The target is a ComF family protein from Boudabousia liubingyangii.

Target sequence: MGVLSIQVAGRYVTPNRDFILAAKHDPTFSTQKYLASSAAVLAERIWPYLESLEPGFPLLVCPLPSKYRRRFGGQYVAGELAWYLAQELRALLEVDSHGILEVLPVELLRFRLWESGQAGQDGKARRRVRKMELISCVVSPNLLLVDDVITTGSTFRSAVSVFKTRGDFHFLGAALGGVRR

Starting minibinder sequence: SLAKWSFNLPISPEDRRIVEEVLEAVERENFRRAIRIVADSDLSAEALASLVVLAEKFGSRQALALARWVKRVIKHRFDLDDEEVERLVREAE

Predicted structure:
């Protein structure tokens, strides 16, 4: 099992923190320019790691699900970032493809609604552990997982564990902000 | 050598050296190295525009793709729109 390499555009401090919070709480907050610029940085940082992927397949750029969309009416930052990141990676792959056939932004994950609440019968079951499930067929072993923030990496590891129940995959990670390792 | 290529924009001696290193990689068809040099550099917008012109003159399929990618680098690093990037490239010709 290889180490999950996660690249970030910057630290989760001002201004990345302020941007992420504003985007999550305001559907009209302008995010396009900042996300496009951040995606360009991430693509440059991810690009050297594409050689670890399986040639002859596409790269699936999969945003991690967001629990904040319903609560706050905000924007799906990870989803938008995944789209911009796919565009930037396509431009780089035209120069040197690493044998990767194409780059596809695709939502493959969602949070489970009721994992244990009905079965467990514990009074606090409604405050669910953040478990994920696949929502569609995975057509490539090559996965670039995308989130807005990384701190401990637990959300990325949860996503990885879901995919591992379905097969052997090559994982890369990207986030808008986080703690550098 | 890449010394016989020319461009019109003034760039620093340091930036010229880096541009020449990228073009040397392009000439040897080492595009992986070319990308890494650009990505790791602090080239000015003018130096990047000069690189676009020279990659376009080299003209191979991957060099043209590199030129397109470098235009995106200019756009994002310097917060320029497409028209401004094209003006810089024209000025470097």
């Amino acid at each position: 099992m290889g180490v999950l390499s996660i690249q970030v555009a910057g630290r989760y401090v001002t201004p990345n923190r302020d941007f992420i919070l504003a985007a999550k709480h305001d559907p009209t907050f302008s995010t396009q320019k900042y996300l496009a610029s951040s995606a360009a940085v991430l693509a440059e940082r991810i690009w050297p790691y594409l050689e670890s992927l399986e040639p002859g397949f596409p790269l699936l750029v999969c945003p991690l699900p967001s629990k904040y969309r319903r609560r706050f009416g905000g924007q799906y930052v990870a989803g938008e970032l995944a789209w911009y990141l796919a565009q930037e990676l396509r431009a780089l792959l035209e120069v040197d493809s690493h044998g990767i056939l194409e780059v596809l932004p695709v939502e493959l994950l969602r949070f489970r609604l009721w994992e244990s609440g009905q079965a467990g019968q514990d009074g606090k079951a409604r405050r669910r552990v953040r478990k994920m499930e696949l929502i569609s067929c995975v057509v490539s072993p090559n996965l670039l997982l995308v989130d807005d923030v990384i701190t401990t990496g637990s959300t990325f590891r949860s996503a990885v564990s879901v995919f591992k129940t379905r097969g052997d995959f090559h994982f890369l990670g990207a986030a808008l902000g986080g703690v550098r390792r | 050598s890449l010394a016989k290529w020319s461009f019109n924009l003034p760039i620093s001696p340091e930036d010229r050296r880096i541009v020449e290193e990228v073009l040397e990689a392009v000439e040897r068809e080492n595009f992986r190295r070319a990308i890494r040099i650009v990505a790791d550099s602090d080239l000015s917008a003018e130096a990047l525009a000069s690189l676009v012109v020279l990659a376009e003159k080299f003209g191979s399929r991957q060099a043209l793709a590199l030129a397109r990618w470098v235009k995106r680098v200019i756009k994002h690093r310097f917060d320029l729109d497409d028209e401004e990037v094209e003006r810089l490239v024209r000025e470097a010709e």

All structures and outcomes here are computed predictions, untested by experiment.

## Variant 1

What happens when the starting binder takes Ile35 to Leu, Gln62 to Lys and Asp81 to Glu?

Prediction: Computed binding goes down sharply, and no reliable complex emerges. Originally, Ile35 rests against target Trp47, Leu92 and Val95, Gln62 hydrogen-bonds to the Val95 backbone, and Asp81 has no stable partner. Losing that hydrogen bond may contribute, but no substitution is isolated.

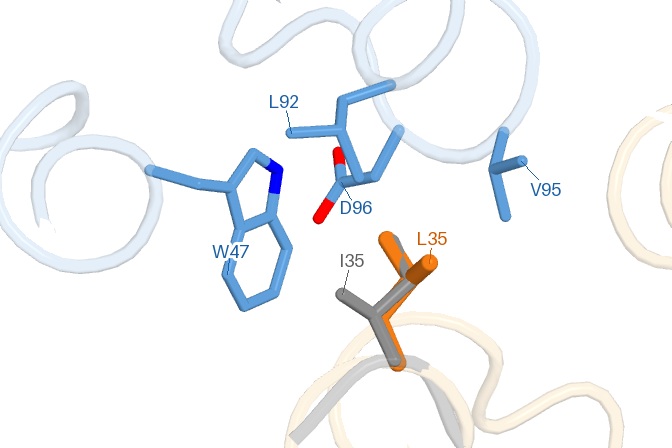
Ile35 to Leu (old side chain gray, new orange) beside target Trp47, Leu92 and Val95 (blue). Here and below, any dashes link polar atoms that lie close in one sampled model; some don't hold up in repeat predictions, and the text doesn't count them.

## Variant 2

How does the binder fare with Arg32 to Lys and Gln62 to Asn?

Prediction: It scores below the starting design. Lys32 still touches target Asp96 and His98, but lacks arginine's salt bridges to Glu51 and Asp96 and its hydrogen bond to His98. Asn62 loses the bond to target Val95's backbone. Both replacements probably lack the necessary reach.

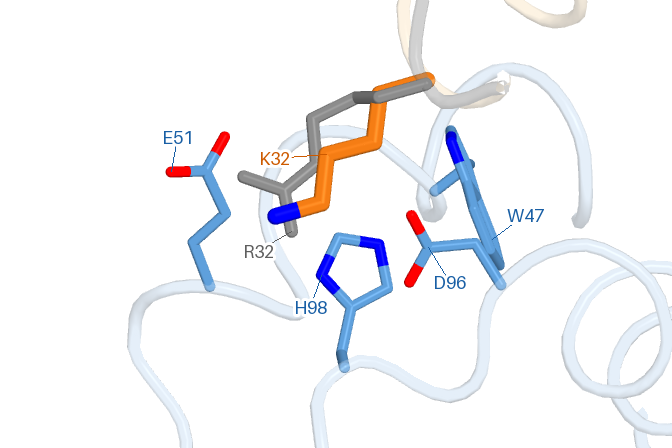
Arg32 to Lys, with target Glu51, Asp96 and His98.

## Variant 3

What follows from Phe31 to Trp, Arg36 to Phe and Arg68 to Gln?

Prediction: A large predicted loss, with no dependable placement of the binder. Beforehand, Phe31 meets target Val95, Arg36 grazes target Trp47 and Pro48, and Arg68 pairs with target Glu94. Neutral glutamine cannot keep that salt bridge, and the new rings may fit poorly.

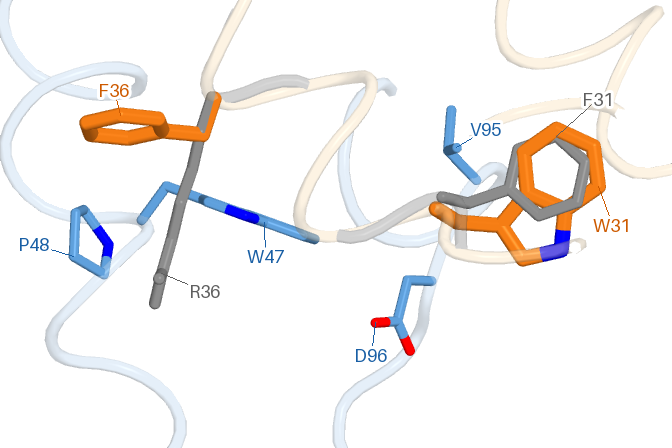
Phe31 to Trp and Arg36 to Phe, near target Trp47, Pro48 and Val95.

## Variant 4

How do Gln62 to Val, Leu66 to Val and Arg77 to Lys affect binding?

Prediction: They are predicted to weaken it greatly, leaving the docking uncertain. Binder Gln62 and Leu66 both engage target Val95, while Arg77 forms a salt bridge with target Glu44. Lysine keeps the charge, but valine's short, nonpolar side chain may supply neither glutamine's hydrogen bond nor leucine's packing.

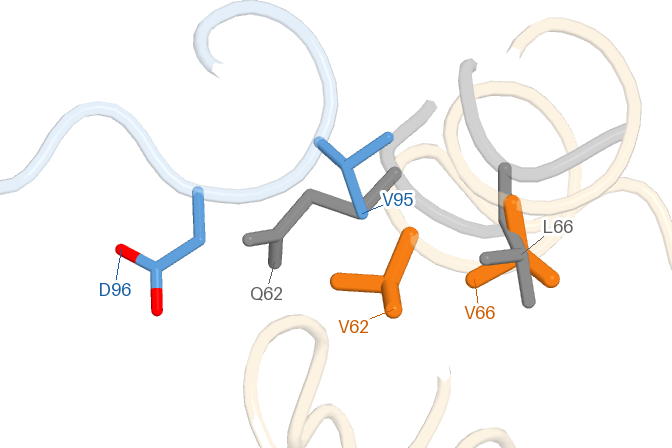
Gln62 to Val and Leu66 to Val, overlaid on the earlier pose near target Val95 and Asp96.

## Variant 5

What does pairing Ile35 to Leu with Ala39 to Ile do?

Prediction: The pair scores far below the starting design and gives no trustworthy complex. Binder Ile35 originally covers target Trp47, Leu92 and Val95, and Ala39, one turn along helix 2, touches target Glu44. Both positions stay hydrophobic, and the contacts do not explain the loss.

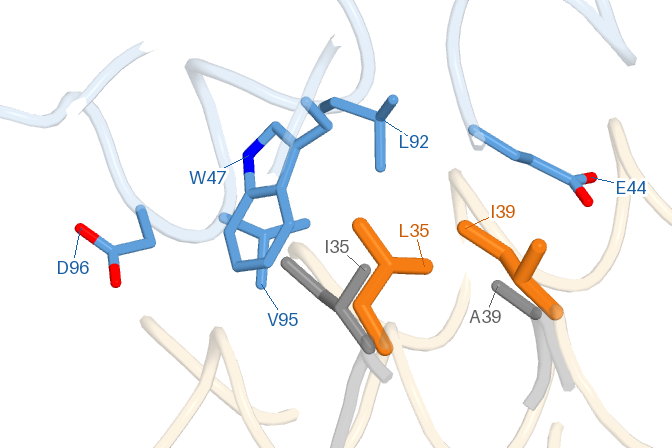
Ile35 to Leu and Ala39 to Ile, overlaid on the earlier pose near target Glu44, Trp47 and Leu92.

## Variant 6

What about Ala39 to Ile with Asp81 to Glu?

Prediction: This pair is predicted to strengthen binding, and both substitutions carry forward in the current lead. Ile39 keeps the contact with target Glu44 and also reaches Trp47, plausibly burying more nonpolar surface. Binder Trp69 trades target Glu44 for Ala91. Glu81, in a loop, has no lasting contact here, though it may contribute.

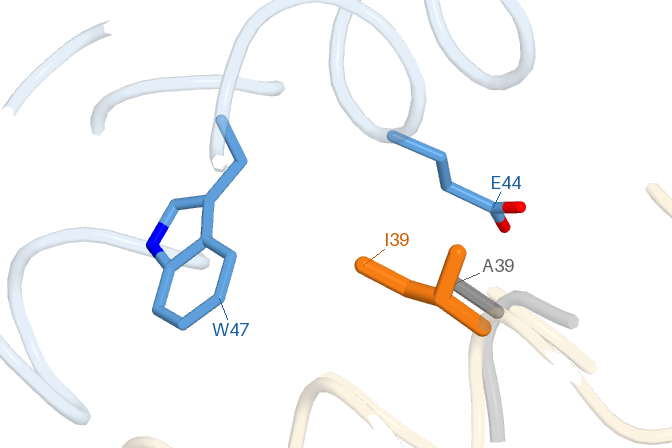
Ala39 to Ile, with target Glu44 and Trp47.

## Variant 7

How does the current lead respond to Gln62 to Lys, Arg68 to Gln and Arg72 to Ser?

Prediction: Computed binding falls steeply. Helix 4 loses the salt bridges from Arg68 and Arg72 to target Glu94 and Glu88, along with Gln62's hydrogen bond. The binder docks differently, with Gln68 against target Val106, Ser136 and Cys137, suggesting that the lost interactions help position it.

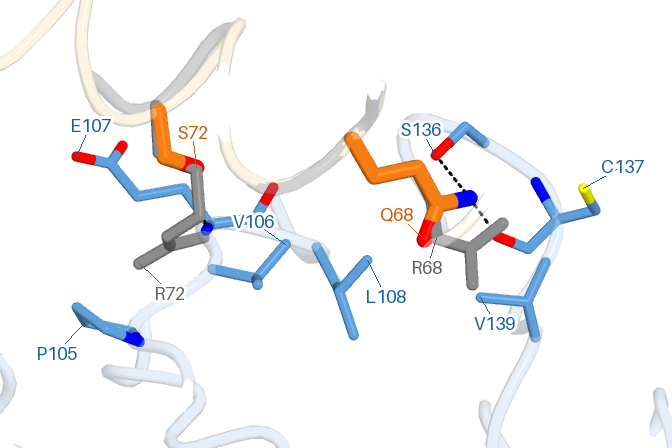
Arg68 to Gln and Arg72 to Ser near target Val106, Ser136 and Cys137, with the old binder overlaid on the new pose.

## Variant 8

What is the effect of Trp69 to Phe and His76 to Val?

Prediction: Together they are predicted to be very damaging, and no convincing pose remains. Trp69 normally lies against target Ala91 and Leu92, while His76 touches target Ala36 and Ala40 and hydrogen-bonds to Glu88. The smaller replacements probably leave gaps, and valine's side chain cannot hydrogen-bond.

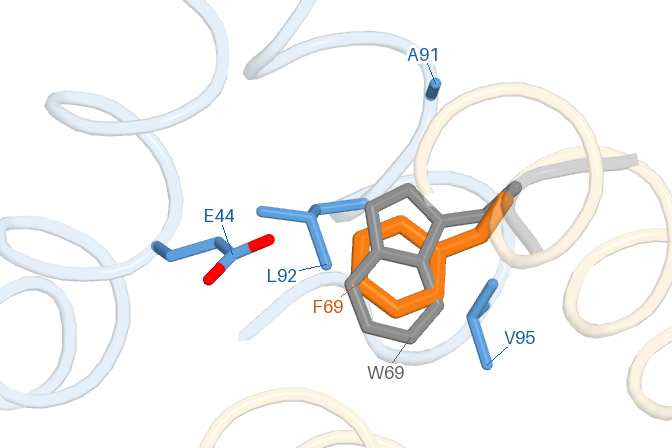
Trp69 to Phe, overlaid on the earlier pose near target Ala91 and Leu92.

## Variant 9

Where do Arg32 to Phe and Ala65 to Met leave the design?

Prediction: It scores far below the current lead and cannot be placed reliably. Phenylalanine cannot reproduce Arg32's salt bridge to target Asp96 or its hydrogen bond to His98. Ala65 sits against target Glu94 and Val95, where methionine may be too bulky.

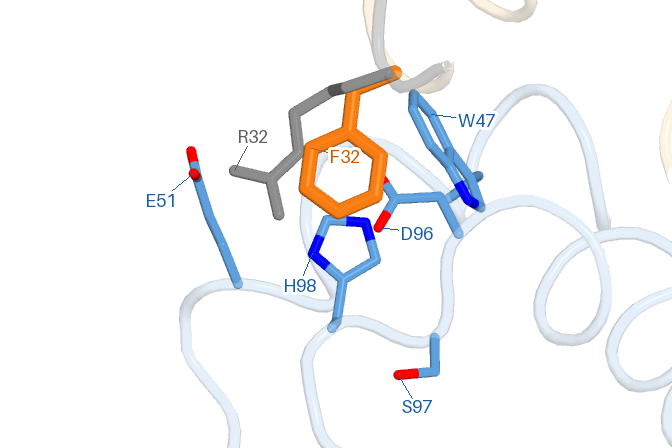
Arg32 to Phe, overlaid on the earlier pose near target Trp47, Asp96 and His98.

## Variant 10

What comes of Gln62 to Asn with Leu66 to Arg?

Prediction: The predicted loss is large, and the binding mode is unresolved. Both original residues contact target Val95. Asparagine may fall short of its backbone, while arginine would put a charge against its nonpolar side chain.

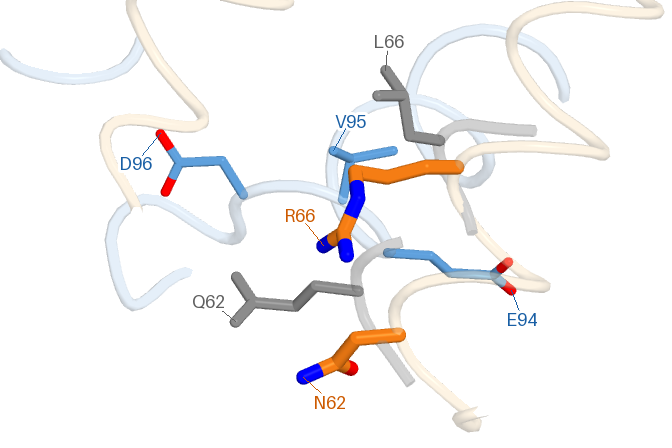
Gln62 to Asn and Leu66 to Arg, overlaid on the earlier pose near target Glu94, Val95 and Asp96.

## Variant 11

How do Ile35 to Val, Phe78 to Tyr and Asp79 to Phe fare?

Prediction: They are predicted to be tolerated, but are not kept. Val35 retains target Trp47, Leu92 and Val95, and neither ring at binder position 78 makes a steady contact. Phe79 gives up a salt bridge to target Lys33 and only brushes Ser37, while binder Trp69 loses target Ala91. Both lost contacts appear dispensable here.

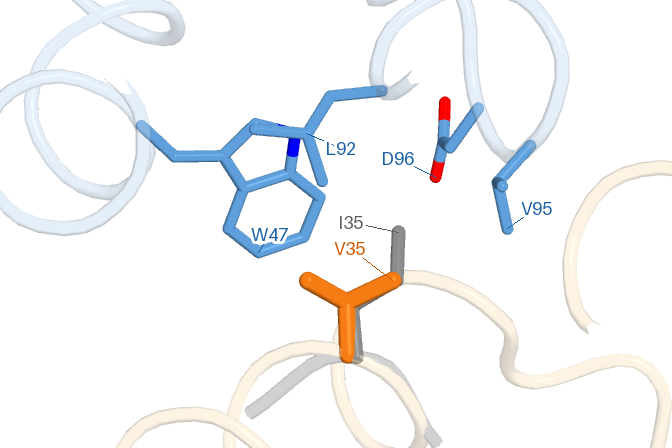
Ile35 to Val, with target Trp47, Leu92 and Val95.

## Variant 12

What happens with Arg32 to Met and Ala65 to Asn?

Prediction: Binding is predicted to weaken greatly. The binder relocates, with Met32 among target Val138, Val139 and Phe169, and Asn65 on target Leu104. Plausibly, the original site suits neither an uncharged residue facing target Asp96 nor a larger, polar one against Val95.

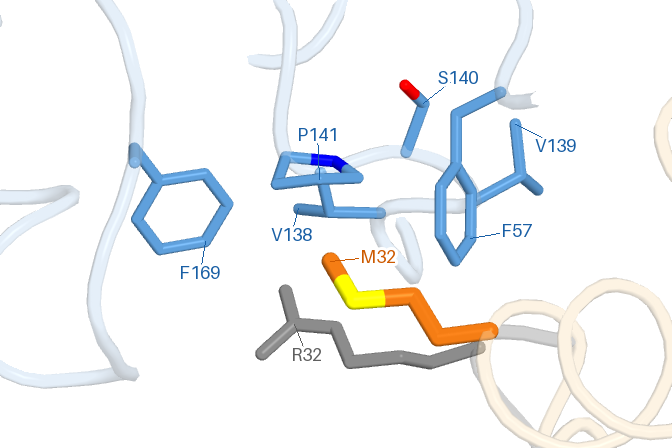
Arg32 to Met near target Val138, Val139 and Phe169, with the old binder overlaid on the new pose.

## Variant 13

What do Phe31 to Leu, Arg61 to Gln and Leu66 to Tyr do?

Prediction: Computed binding stays about level, and the current lead stands. Leu31 and Tyr66 both maintain contact with target Val95, which seems to accept aliphatic or aromatic partners of sufficient size. Gln61 loses only a marginal contact with target Glu94.

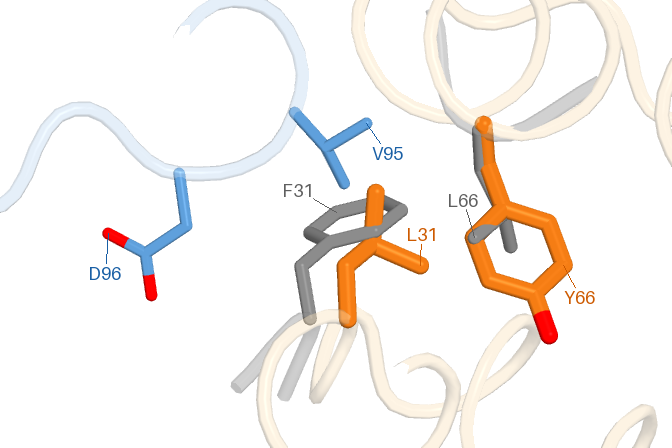
Phe31 to Leu and Leu66 to Tyr, with target Val95 and Asp96.

## Variant 14

What results from Ile35 to Leu, Leu54 to Asn and Lys57 to Arg?

Prediction: Computed binding goes up, and all three join the current lead. Leu35 keeps isoleucine's target partners, Trp47, Leu92 and Val95, and binder Arg36 now settles against Trp47. Positions 54 and 57, in helix 3, have no steady target contact before or after. Packing may improve, but Leu35 also appears in the losses of variants 1 and 5, so its effect probably depends on context.

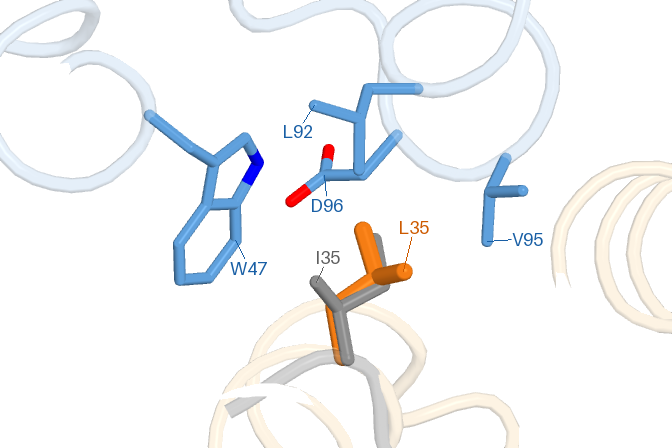
Ile35 to Leu, with target Trp47, Leu92 and Val95.

## Variant 15

How does binding respond to Arg36 to Gln and Arg77 to Glu?

Prediction: A large predicted loss follows. Gln36 still touches target Trp47, but Glu77 replaces the salt bridge to target Glu44 with two neighbouring negative charges. Repulsion is the likeliest cause, although binder Arg32 also loses its packing against target His98.

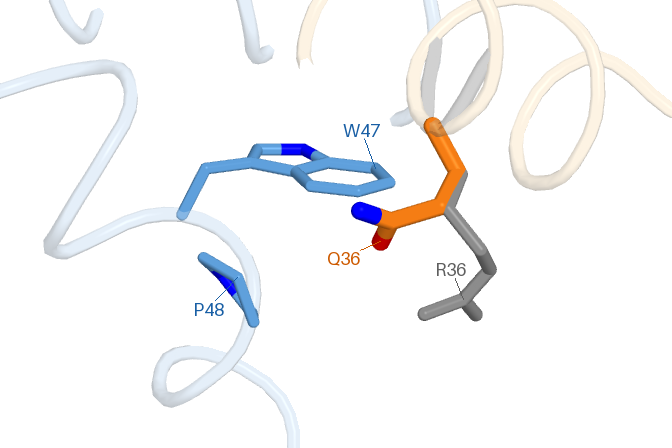
Arg36 to Gln, with target Trp47 and Pro48.

## Variant 16

What is expected of Gln62 to Leu with Arg72 to Asn?

Prediction: The variant scores far below the current lead, without a credible docked structure. Leucine cannot supply Gln62's hydrogen bond to target Val95. Short, neutral asparagine cannot form Arg72's salt bridge to target Glu88 and may also miss Ala91. Either loss could be responsible.

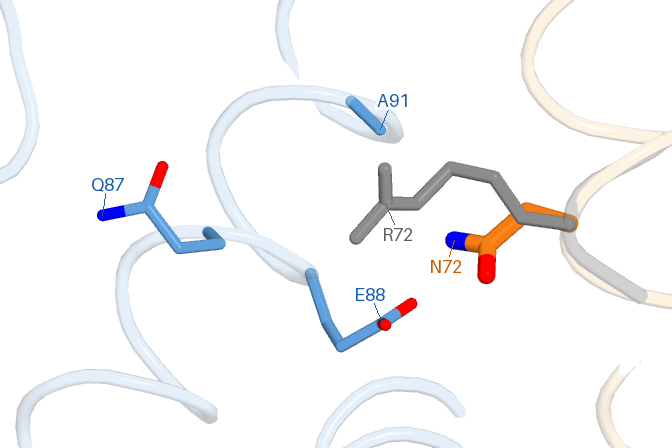
Arg72 to Asn, overlaid on the earlier pose near target Gln87, Glu88 and Ala91.

## Variant 17

What follows from Trp69 to Val and Arg72 to His?

Prediction: The pair is predicted to be severely damaging. Trp69's contacts with target Ala91 and Leu92 disappear, as does Arg72's salt bridge to target Glu88. Both new residues meet target Phe57 and Val139 in a different pose, suggesting that the large ring, the charge or both anchor helix 4.

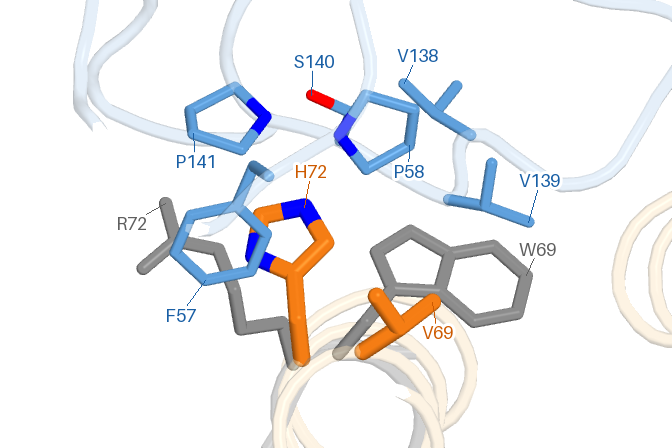
Trp69 to Val and Arg72 to His near target Phe57 and Val139, with the old binder overlaid on the new pose.

## What the target wants

The best design is variant 14, predicted to bind far better than the start, with a confidently modelled interface. It carries Ile35 to Leu, Ala39 to Ile, Leu54 to Asn, Lys57 to Arg and Asp81 to Glu. In this complex, binder Glu81 joins Asp79 in pairing with target Lys33.

Final sequence: SLAKWSFNLPISPEDRRIVEEVLEAVERENFRRALRIVIDSDLSAEALASLVVNAERFGSRQALALARWVKRVIKHRFDLEDEEVERLVREAE

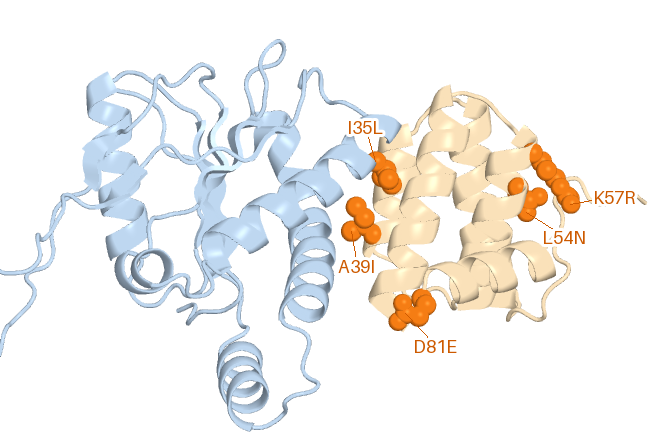
The final complex, with the target pale blue, the binder pale orange and side chains that differ from the start as orange spheres.

The predictions favor a hydrophobic centre over target Trp47, Ala91, Leu92 and Val95: aliphatic residues at binder positions 35 and 39, leucine or an aromatic ring at 31 and 66, small Ala65 and large Trp69. Around it, they favor binder Arg32 facing target Glu51 and Asp96, and binder Arg68, Arg72 and Arg77 facing target Glu94, Glu88 and Glu44, respectively. Binder Gln62 and His76 add hydrogen bonds to the target's Val95 backbone and Glu88.

Because substitutions come in groups, these individual roles are inferences. The predictions argue against shortening, neutralizing or reversing those arginines, replacing Gln62, shrinking Trp69 or His76, enlarging Ala65, and placing a charge against target Val95.